# Fitting a nanobody to the strands and loops of a DUF2188 domain

The nanobody in this series covers a patch of strands and loops on a DUF2188 domain-containing protein from Hyphomicrobiales. A strand runs through the middle of the patch, with a loop at either end. More strands lie to one side, and helical residues and the target's tail lie nearby.

Target sequence: MTDEPELEFSPLGGRVTRDGTSVQVYIYRVAGSDDGWTLEVADPTGMSTEWNEAFTTDRDAYEAFEAALEAEGMMQFFPEPDSTIH

Starting nanobody: DVQLVESGGGLVQPGGSLRLSCAASGFTDGIKYMGWFRQAPGKEREFIGGIRKILSEEYYAVSVKGRFTISRDNSKNTLYLQMNSLRPEDTAVYYCAANVRTTDGEMGSKDYWGQGTLVTVSS

Computed backbone of the complex, before any changes:
């Protein structure tokens, strides 16, 4: 067993579905630390987009996801347009 | 230099097994995801399976679930694909991919791809 740190996940994260497309939103930090929260959004294959900055609160992280979703749509989180969904 | 090197491909009879490896080297940051994709002649690249570092989550395409098993040795940054019950339809070039965070810009990621290893399933 390795000495990898335990992660604390915010309940604000989770699966987000819009227009039949889903991503998994992860908002997390090292458990017991006062480090900022990391925001990561994964597509159905497990590949992900991660914000480089840490967020002071988990709400700030979720708001950044919402802003990105509203500005660019769900497809920004997918490596290819929906041609392979069939 | 950043590299992904696949190995283990070859010729195998239907019903046979192969184990592919993908060795990652030259990465200065941790790799957050590694996965396998394949491409047969005249077809689009197809996702096979992948594994995320967070929670060690495993992903599989429906077409290979139950026959293929993915695993990762985190200490060596090496990804494995155990392929069982191989069929002629599994014939393809198999590519390893790695997803790492970028330090440029506000958000994003960078994907790296290997050169591929050929698997031929034929009697």
């Amino acid at each position: 067993m390795t000495d990898e740190p335990e992660l604390e996940f915010s309940p604000l994260g989770g699966r987000v579905t819009r227009d039949g497309t889903s991503v998994q939103v992860y908002i997390y930090r090292v458990a017991g630390s006062d480090d900022g929260w990391t925001l990561e959004v994964a597509d159905p294959t497990g590949m992900s987009t991660e914000w480089n900055e840490a967020f002071t609160t988990d709400r700030d992280a979720y708001e950044a996801f919402e802003a990105a979703l509203e500005a660019e749509g769900m497809m920004q989180f997918f490596p290819e347009p929906d041609s392979t969904i069939h | 230099d950043v590299q992904l090197v696949e190995s283990g491909g070859g010729l195998v009879q239907p019903g046979g097994s192969l184990r592919l490896s993908c060795a990652a080297s030259g990465f200065t940051d941790g790799i957050k995801y590694m996965g396998w994709f394949r491409q047969a002649p005249g077809k689009e690249r197809e996702f096979i399976g992948g594994i995320r570092k967070i929670l060690s989550e495993e992903y599989y395409a429906v077409s290979v679930k139950g026959r293929f098993t993915i695993s990762r040795d985190n200490s060596k940054n090496t990804l494995y694909l155990q392929m069982n019950s191989l069929r002629p339809e599994d014939t393809a070039v198999y590519y390893c991919a790695a997803n790492v965070r970028t330090t440029d810009g506000e958000m994003g990621s960078k994907d790296y791809w290997g050169q591929g290893t050929l698997v031929t399933v034929s009697s």

Every structure and every effect on binding described here is computed rather than measured. Residues are numbered sequentially along each chain, not by an antibody scheme. Each mutant is made from, and compared with, the best design so far, called the incumbent.

## CDR1 and the central strand

The first mutant has tryptophan in place of Tyr33, in the binder's CDR1 loop, and predicted binding is stronger. Like the tyrosine, the tryptophan hydrogen-bonds to the backbone of target Thr45 and rests against Gly46 and Met47, though it no longer packs against Thr45. Glycine leaves the strand's backbone exposed, and the broader ring may cover that flat spot better. Elsewhere, binder Ile54 gains contact with target Leu7, while some polar links disappear, including the salt bridge from binder Lys32 to target Glu50. Trp33 is carried forward.

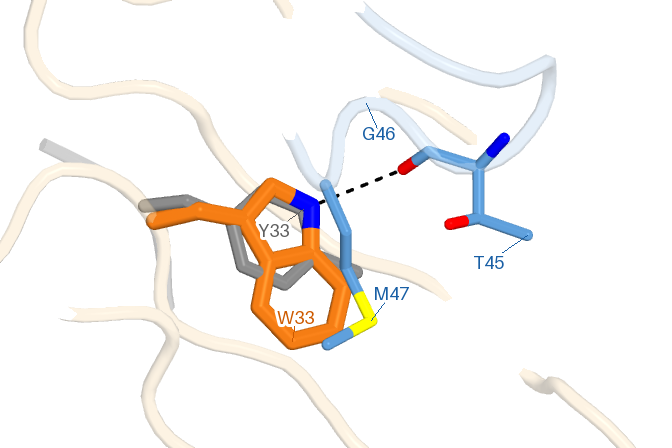
Tryptophan (orange) in place of Tyr33 (gray), with target Thr45, Gly46 and Met47 in blue. Here and below, any dashes link polar atoms that lie close in one sampled model; the text goes by what most predictions agree on, which may be fewer bonds.

Asparagine in place of the binder's Trp33 is expected to reduce affinity sharply. No reliable model of the complex emerges, so there are no new contacts to read. Asparagine can donate a hydrogen bond, but it is probably too small and polar to replace a ring lying over target Gly46 and Met47.

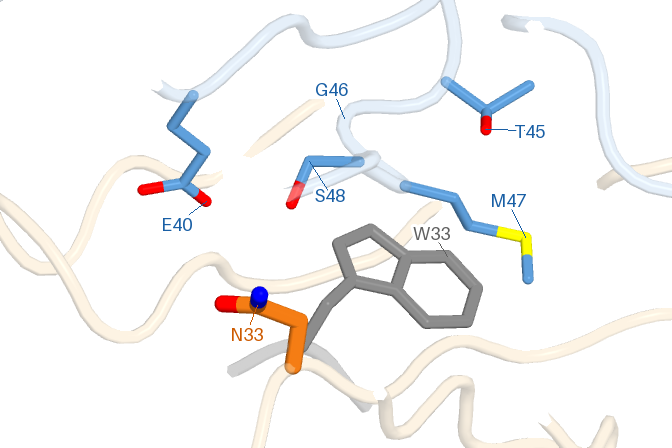
Asparagine in place of Trp33, laid onto the earlier pose beside target Thr45, Gly46 and Met47.

Next door in CDR1, tyrosine in place of Lys32 has a strongly negative predicted effect. The lysine hydrogen-bonds to both the backbone and the side chain of target Ser48, whereas the mutant cannot be placed on the target with confidence. A rigid ring may fit poorly where a flexible, positively charged chain lies near target Glu50.

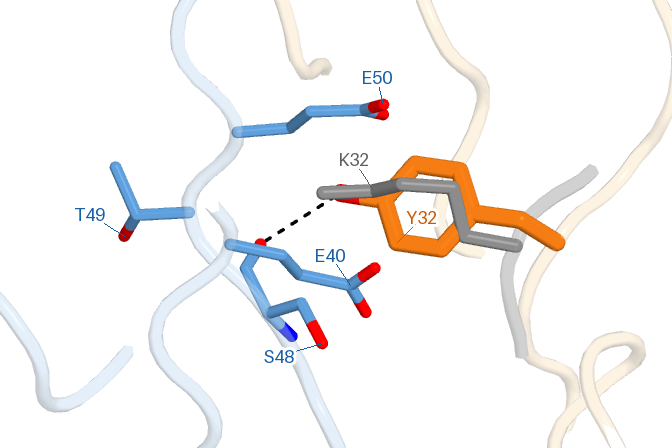
Tyrosine in place of Lys32, with target Glu40, Ser48, Thr49 and Glu50.

## CDR3 along the strand and against the helix

A double mutant in CDR3, with asparagine in place of Thr102 and tyrosine in place of Met107, is predicted to improve binding. Position 102 keeps its backbone hydrogen bond to target Asn52. The tyrosine retains the methionine's contacts with target Thr49 and Trp51, reaches the helical residues Ala68 and Gln76, and hydrogen-bonds to Gln76. Binder Arg101 loses its salt bridge to target Glu50. A ring spanning strand and helix is a plausible benefit, but this mutant cannot separate the two edits. Both pass into the incumbent.

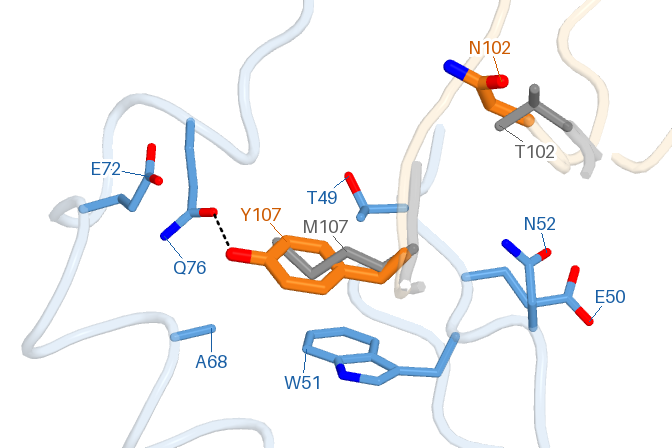
Asparagine in place of Thr102 and tyrosine in place of Met107, with target Thr49, Trp51, Asn52, Ala68 and Gln76.

With glutamate in place of Asn99, early in CDR3, predicted binding is much weaker. Both residues touch target Met47 and hydrogen-bond to the backbone of Ser48. The losses come farther along the loop, where binder Arg101 leaves target Glu50, and binder Asn102 and Glu106 lose their hydrogen bonds to target Asn52. A longer, negative side chain facing an acidic target may unsettle CDR3.

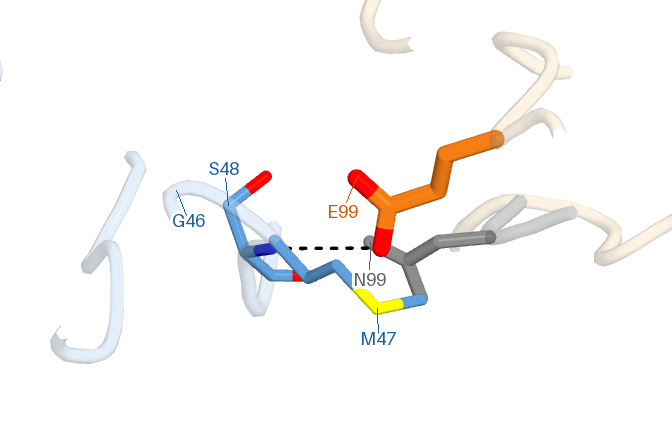
Glutamate in place of Asn99, with target Gly46, Met47 and Ser48.

## CDR2 and the flanks of the site

Methionine in place of Tyr59, in CDR2, is predicted to impair binding severely. The tyrosine lies across target Pro44, Thr45 and Gly46, while the methionine misses the proline. Binder Tyr107 also stops packing against target Gln76. Aromatic rings often stack well on proline, and a thin, flexible chain probably covers this turn less effectively.

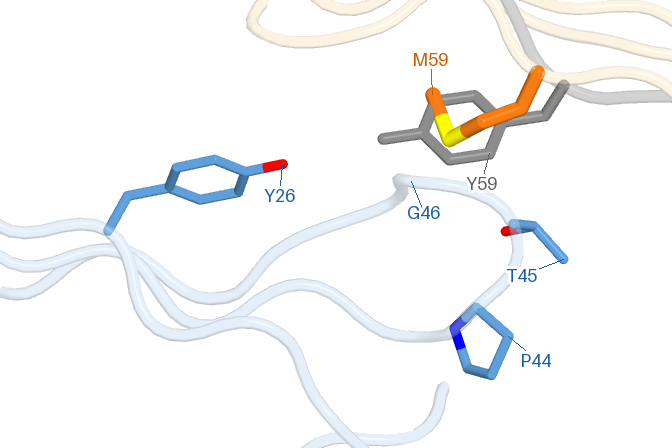
Methionine in place of Tyr59, with target Tyr26, Pro44, Thr45 and Gly46.

The next mutant combines valine in place of Trp33, in CDR1, with phenylalanine in place of Tyr107, in CDR3. Predicted binding is far weaker, and the model settles on no dependable arrangement. Valine lacks the ring that covers target Gly46 and Met47, and phenylalanine lacks the hydroxyl available to target Gln76. Either edit, or both, could be responsible.

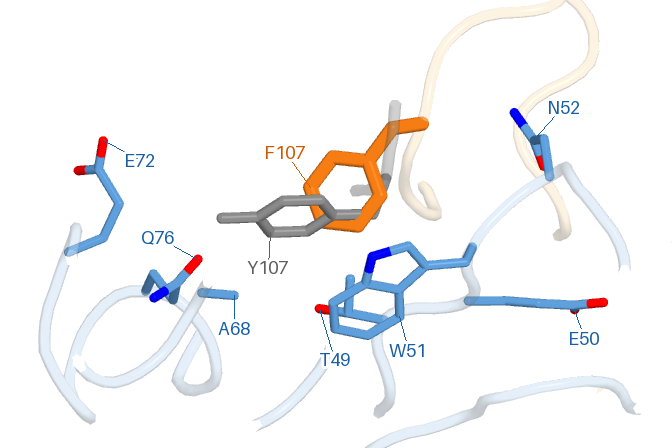
Phenylalanine in place of Tyr107, with target Thr49, Trp51, Ala68 and Gln76.

Aspartate in place of Ile54, in CDR2, together with threonine in place of Tyr107, is expected to reduce affinity greatly. In the incumbent, the isoleucine touches target Leu7 and the tyrosine spans strand and helix, but where the mutant sits is uncertain. A charge beside a hydrophobic patch and a shortened side chain at 107 are both plausible costs, and their shares cannot be told apart here.

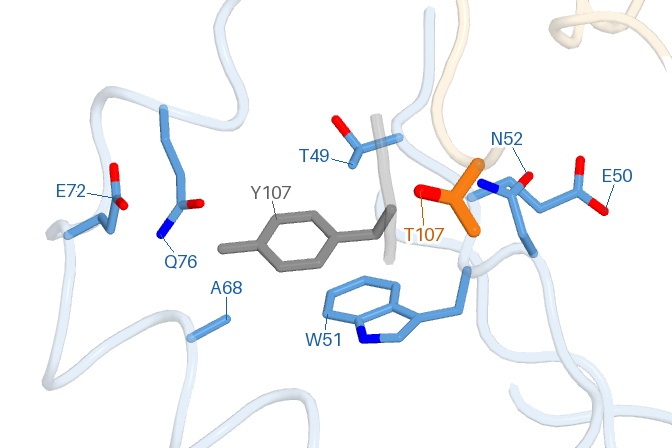
Threonine in place of Tyr107, laid onto the earlier pose beside target Thr49, Trp51, Ala68 and Gln76.

Valine in place of Leu55, also in CDR2, leaves predicted binding about the same. The valine keeps the contact with target Phe9 and adds Tyr26, while binder Ile54 picks up target Tyr28. This aromatic patch seems to accept either aliphatic side chain. With no clear gain, the incumbent retains Leu55.

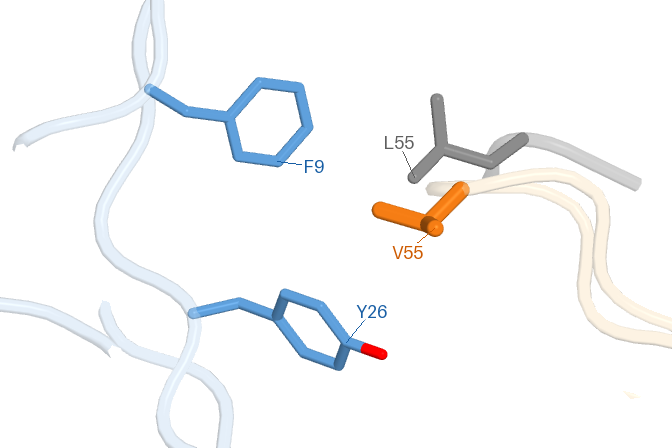
Valine in place of Leu55, with target Phe9 and Tyr26.

## CDR1 and CDR3 around the central strand

For alanine in place of Lys32, in CDR1, paired with leucine in place of Asn99, in CDR3, the predicted effect is strongly negative. Both original residues hydrogen-bond to target Ser48. The alanine makes no lasting contact, and the leucine leans on target Met47 and Ser48 without a hydrogen bond. Covering polar groups while removing their partners may be costly, though neither edit is isolated.

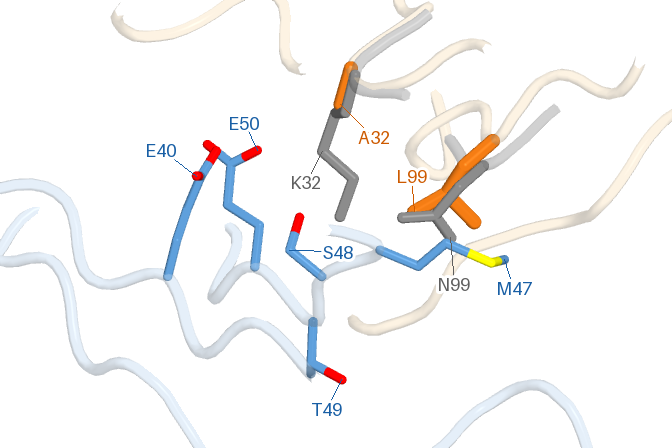
Alanine in place of Lys32 and leucine in place of Asn99, with target Met47, Ser48 and Glu50.

Tryptophan in place of the binder's Tyr107 is predicted to impair binding. The larger ring keeps target Thr49, Trp51 and Gln76 as neighbours and adds Leu39, Val41, Glu50 and Phe77. However, it gives up Ala68 and the hydrogen bond to Gln76, and binder Asn102 loses its bond to target Asn52. Touching more of the target apparently does not make up for the tyrosine's particular fit.

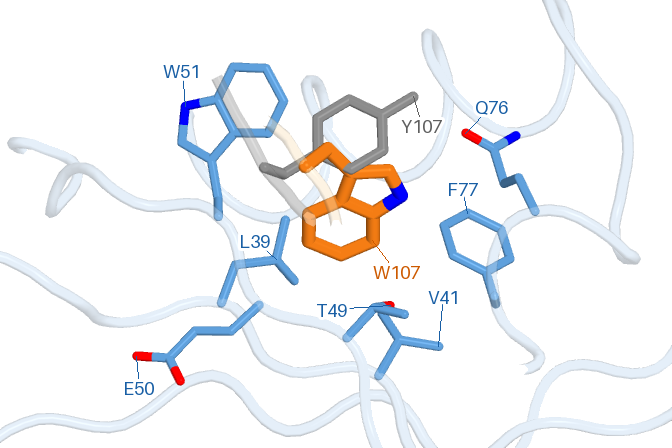
Tryptophan in place of Tyr107, with target Leu39, Val41, Trp51, Gln76 and Phe77.

Asparagine in place of Trp33 comes up again, now in a binder carrying Asn102 and Tyr107, and predicted binding is much weaker. As before, the complex cannot be modelled with confidence. The CDR3 edits seem unable to compensate for losing the ring over target Gly46 and Met47.

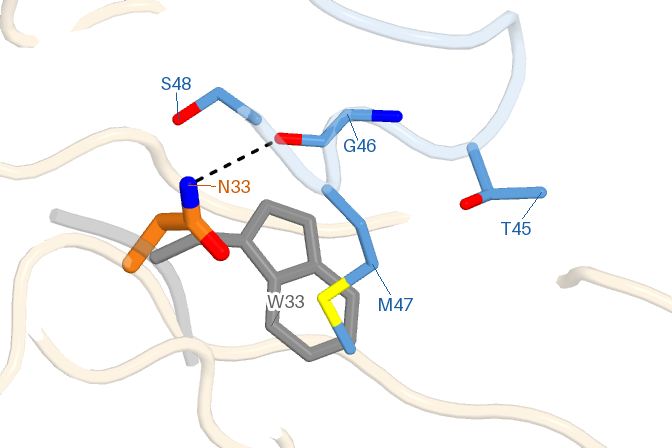
Asparagine in place of Trp33, with target Thr45, Gly46, Met47 and Ser48.

Tyrosine in place of Lys32 also returns on this incumbent, and is expected to reduce affinity steeply. This time the contacts can be read. The ring lies against target Ser48 and the hydrogen bond to that residue's backbone survives, but the bond to its side chain is gone. Binder Arg52 gains a hydrogen bond to Ser48 and loses its bond to the backbone of target Gly46, suggesting that the bulky ring disturbs the surrounding polar network.

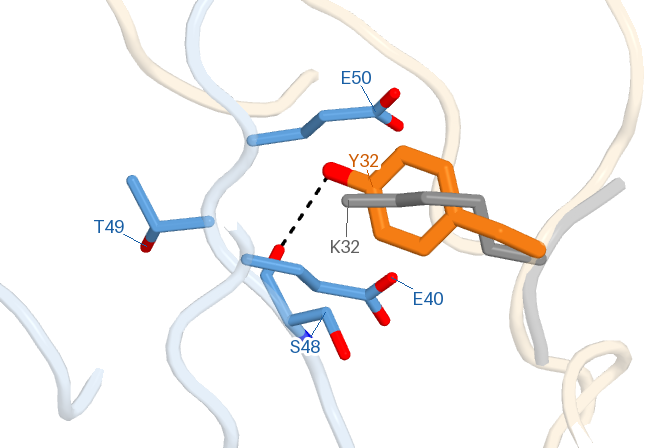
Tyrosine in place of Lys32, beside target Glu40, Ser48, Thr49 and Glu50.

## CDR3 between the strand and the target's tail

Isoleucine in place of Asp111, late in CDR3, is expected to enhance affinity. The aspartate touches target Met47, and the isoleucine reaches both Met47 and Pro79 in the tail. A hydrocarbon side chain probably suits these nonpolar neighbours better, and removing a negative charge near target Glu80 may also help. Although the binder's framework residue Arg45 loses contact with target Asp82, this mutant becomes the incumbent.

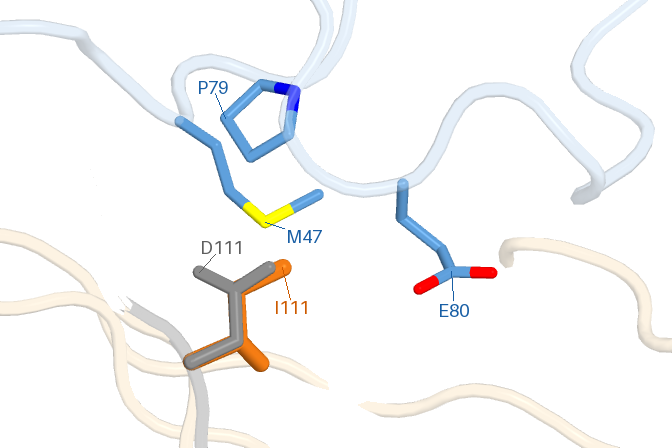
Isoleucine in place of Asp111, with target Met47, Pro79 and Glu80.

With glutamine in place of Thr103, in the middle of CDR3, the predicted effect is neutral. The threonine only grazes target Asn52, whereas the glutamine hydrogen-bonds to it through its own backbone, and binder Arg101 gains a bond to Asn52 too. Such bonds may do little more than replace bonds to water. Thr103 stays.

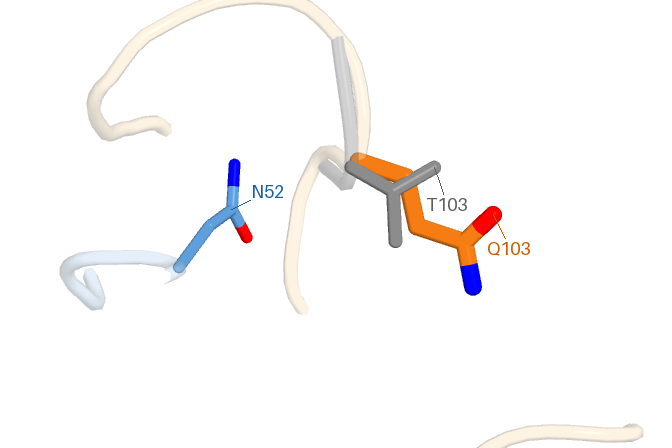
Glutamine in place of Thr103, with target Asn52.

Histidine in place of Ser109, also in CDR3, has a positive predicted effect. Both residues touch target Pro79, but the hydrogen bond moves from the backbone of target Ser48 to Thr49. Binder Arg52, Val62 and Asn99 gain contacts with target Ala42, His86 and Ser48, respectively. Meanwhile, binder Lys32 loses its hydrogen bonds to Ser48, and binder Tyr107 leaves Thr49. Histidine may bridge strand and tail better, though the gain could lie in these wider adjustments. His109 joins the incumbent.

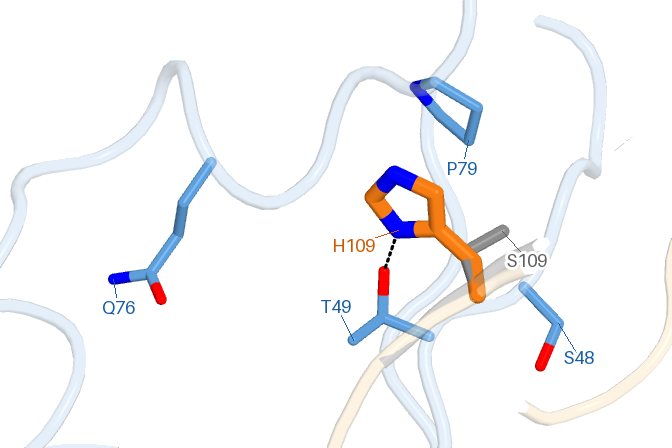
Histidine in place of Ser109, with target Ser48, Thr49, Gln76 and Pro79.

Threonine in place of the binder's Tyr107, this time alone, makes predicted binding far weaker. The threonine touches only target Thr49, giving up Trp51, Ala68 and Gln76. The binder shifts on the target, and its Arg45 loses a salt bridge with target Glu80. The short side chain seems unable to reach the helical residues that help hold the binder in position.

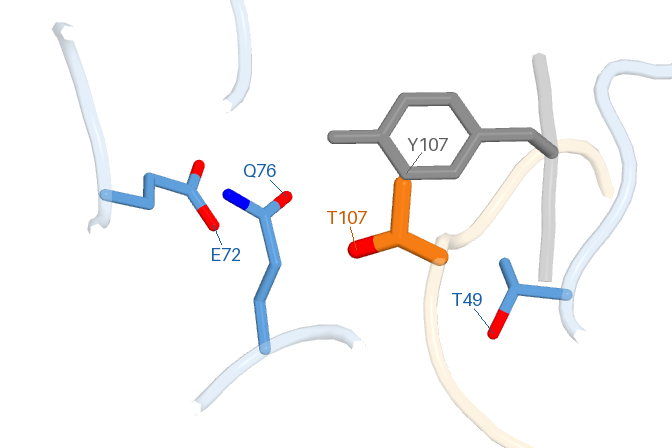
Threonine in place of Tyr107, with the old binder laid onto the new pose beside target Thr49, Glu72 and Gln76.

Glutamine in place of Gly108, the next CDR3 residue, is predicted to impair binding heavily. The backbone hydrogen bond to target Glu50 persists, so the local contacts do not explain the result. Farther away, binder Lys32 and Arg101 regain polar links to the strand, while binder Arg45, Arg52 and Tyr59 lose contacts with target Glu80, Ala42 and Pro44, respectively. Glycine may allow a close approach or a backbone shape that glutamine cannot match.

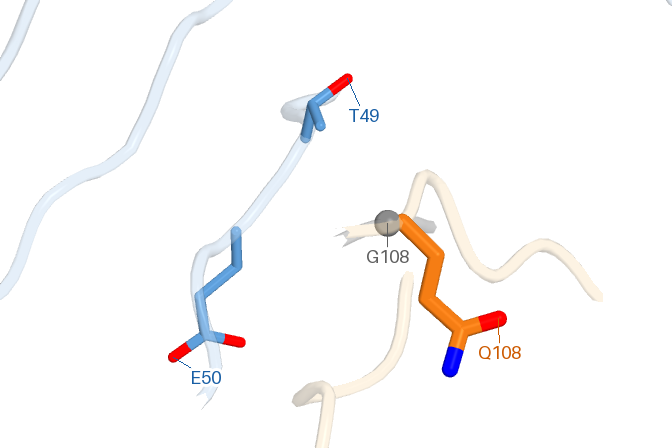
Glutamine in place of Gly108, with target Thr49 and Glu50.

Histidine in place of the binder's Tyr107 is expected to reduce affinity. It preserves the contact with target Trp51 and the hydrogen bond to Gln76, and adds Thr49, but it no longer packs against Ala68 or Gln76. The hydrogen bond alone thus appears insufficient, with tyrosine offering both that bond and the length to lie against the helix.

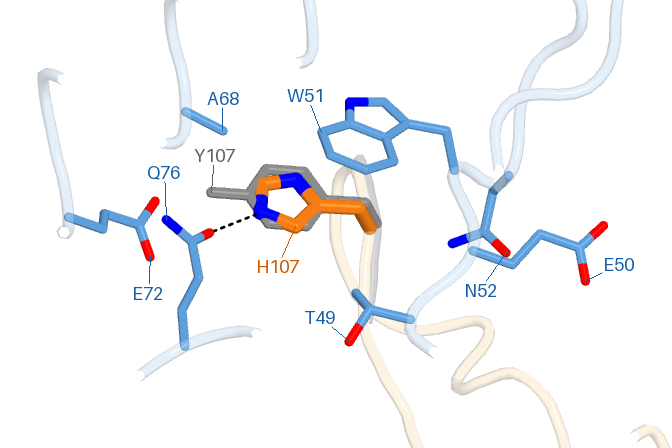
Histidine in place of Tyr107, with target Thr49, Trp51, Ala68 and Gln76.

## The whole interface

The best design in the series is the incumbent carrying Trp33, Asn102, Tyr107, His109 and Ile111. Its predicted binding is far stronger than that of the starting nanobody, and its interface is modelled with confidence.

Final nanobody: DVQLVESGGGLVQPGGSLRLSCAASGFTDGIKWMGWFRQAPGKEREFIGGIRKILSEEYYAVSVKGRFTISRDNSKNTLYLQMNSLRPEDTAVYYCAANVRNTDGEYGHKIYWGQGTLVTVSS

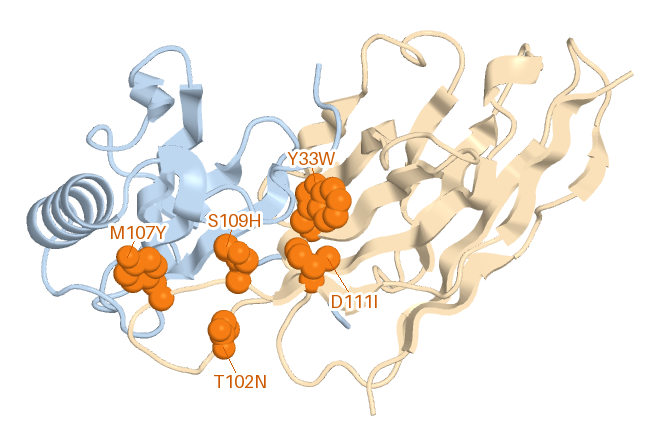
The final complex, with the target in pale blue, the binder in pale orange and the side chains that differ from the start as orange spheres.

The predictions favor a binder that follows the target's central strand with hydrogen bonds and flanks it with aromatic rings. They prefer tryptophan at binder position 33, over target Gly46 and Met47, and tyrosine at 59, across the turn at target Pro44. At 107 they prefer tyrosine, which reaches from target Trp51 to Ala68 and bonds to Gln76. Histidine and tryptophan fall short there, and threonine falls far short.

Along the strand, the favored binder residues are a flexible lysine at 32, a neutral, polar asparagine at 99 and glycine at 108. Toward target Pro79, the predictions favor histidine at 109 and a hydrophobic isoleucine at 111. Position 55 accepts leucine or valine and 103 accepts threonine or glutamine, while the separate value of Asn102 is unknown.

The predictions argue against trading the binder's rings at 33, 59 and 107 for small or flexible side chains, adding bulk at 32 or 108, and placing a negative charge at 99 or 111. They also give no automatic reward for extra contacts, which appear to help only when a side chain's shape and polarity suit the surface beneath it.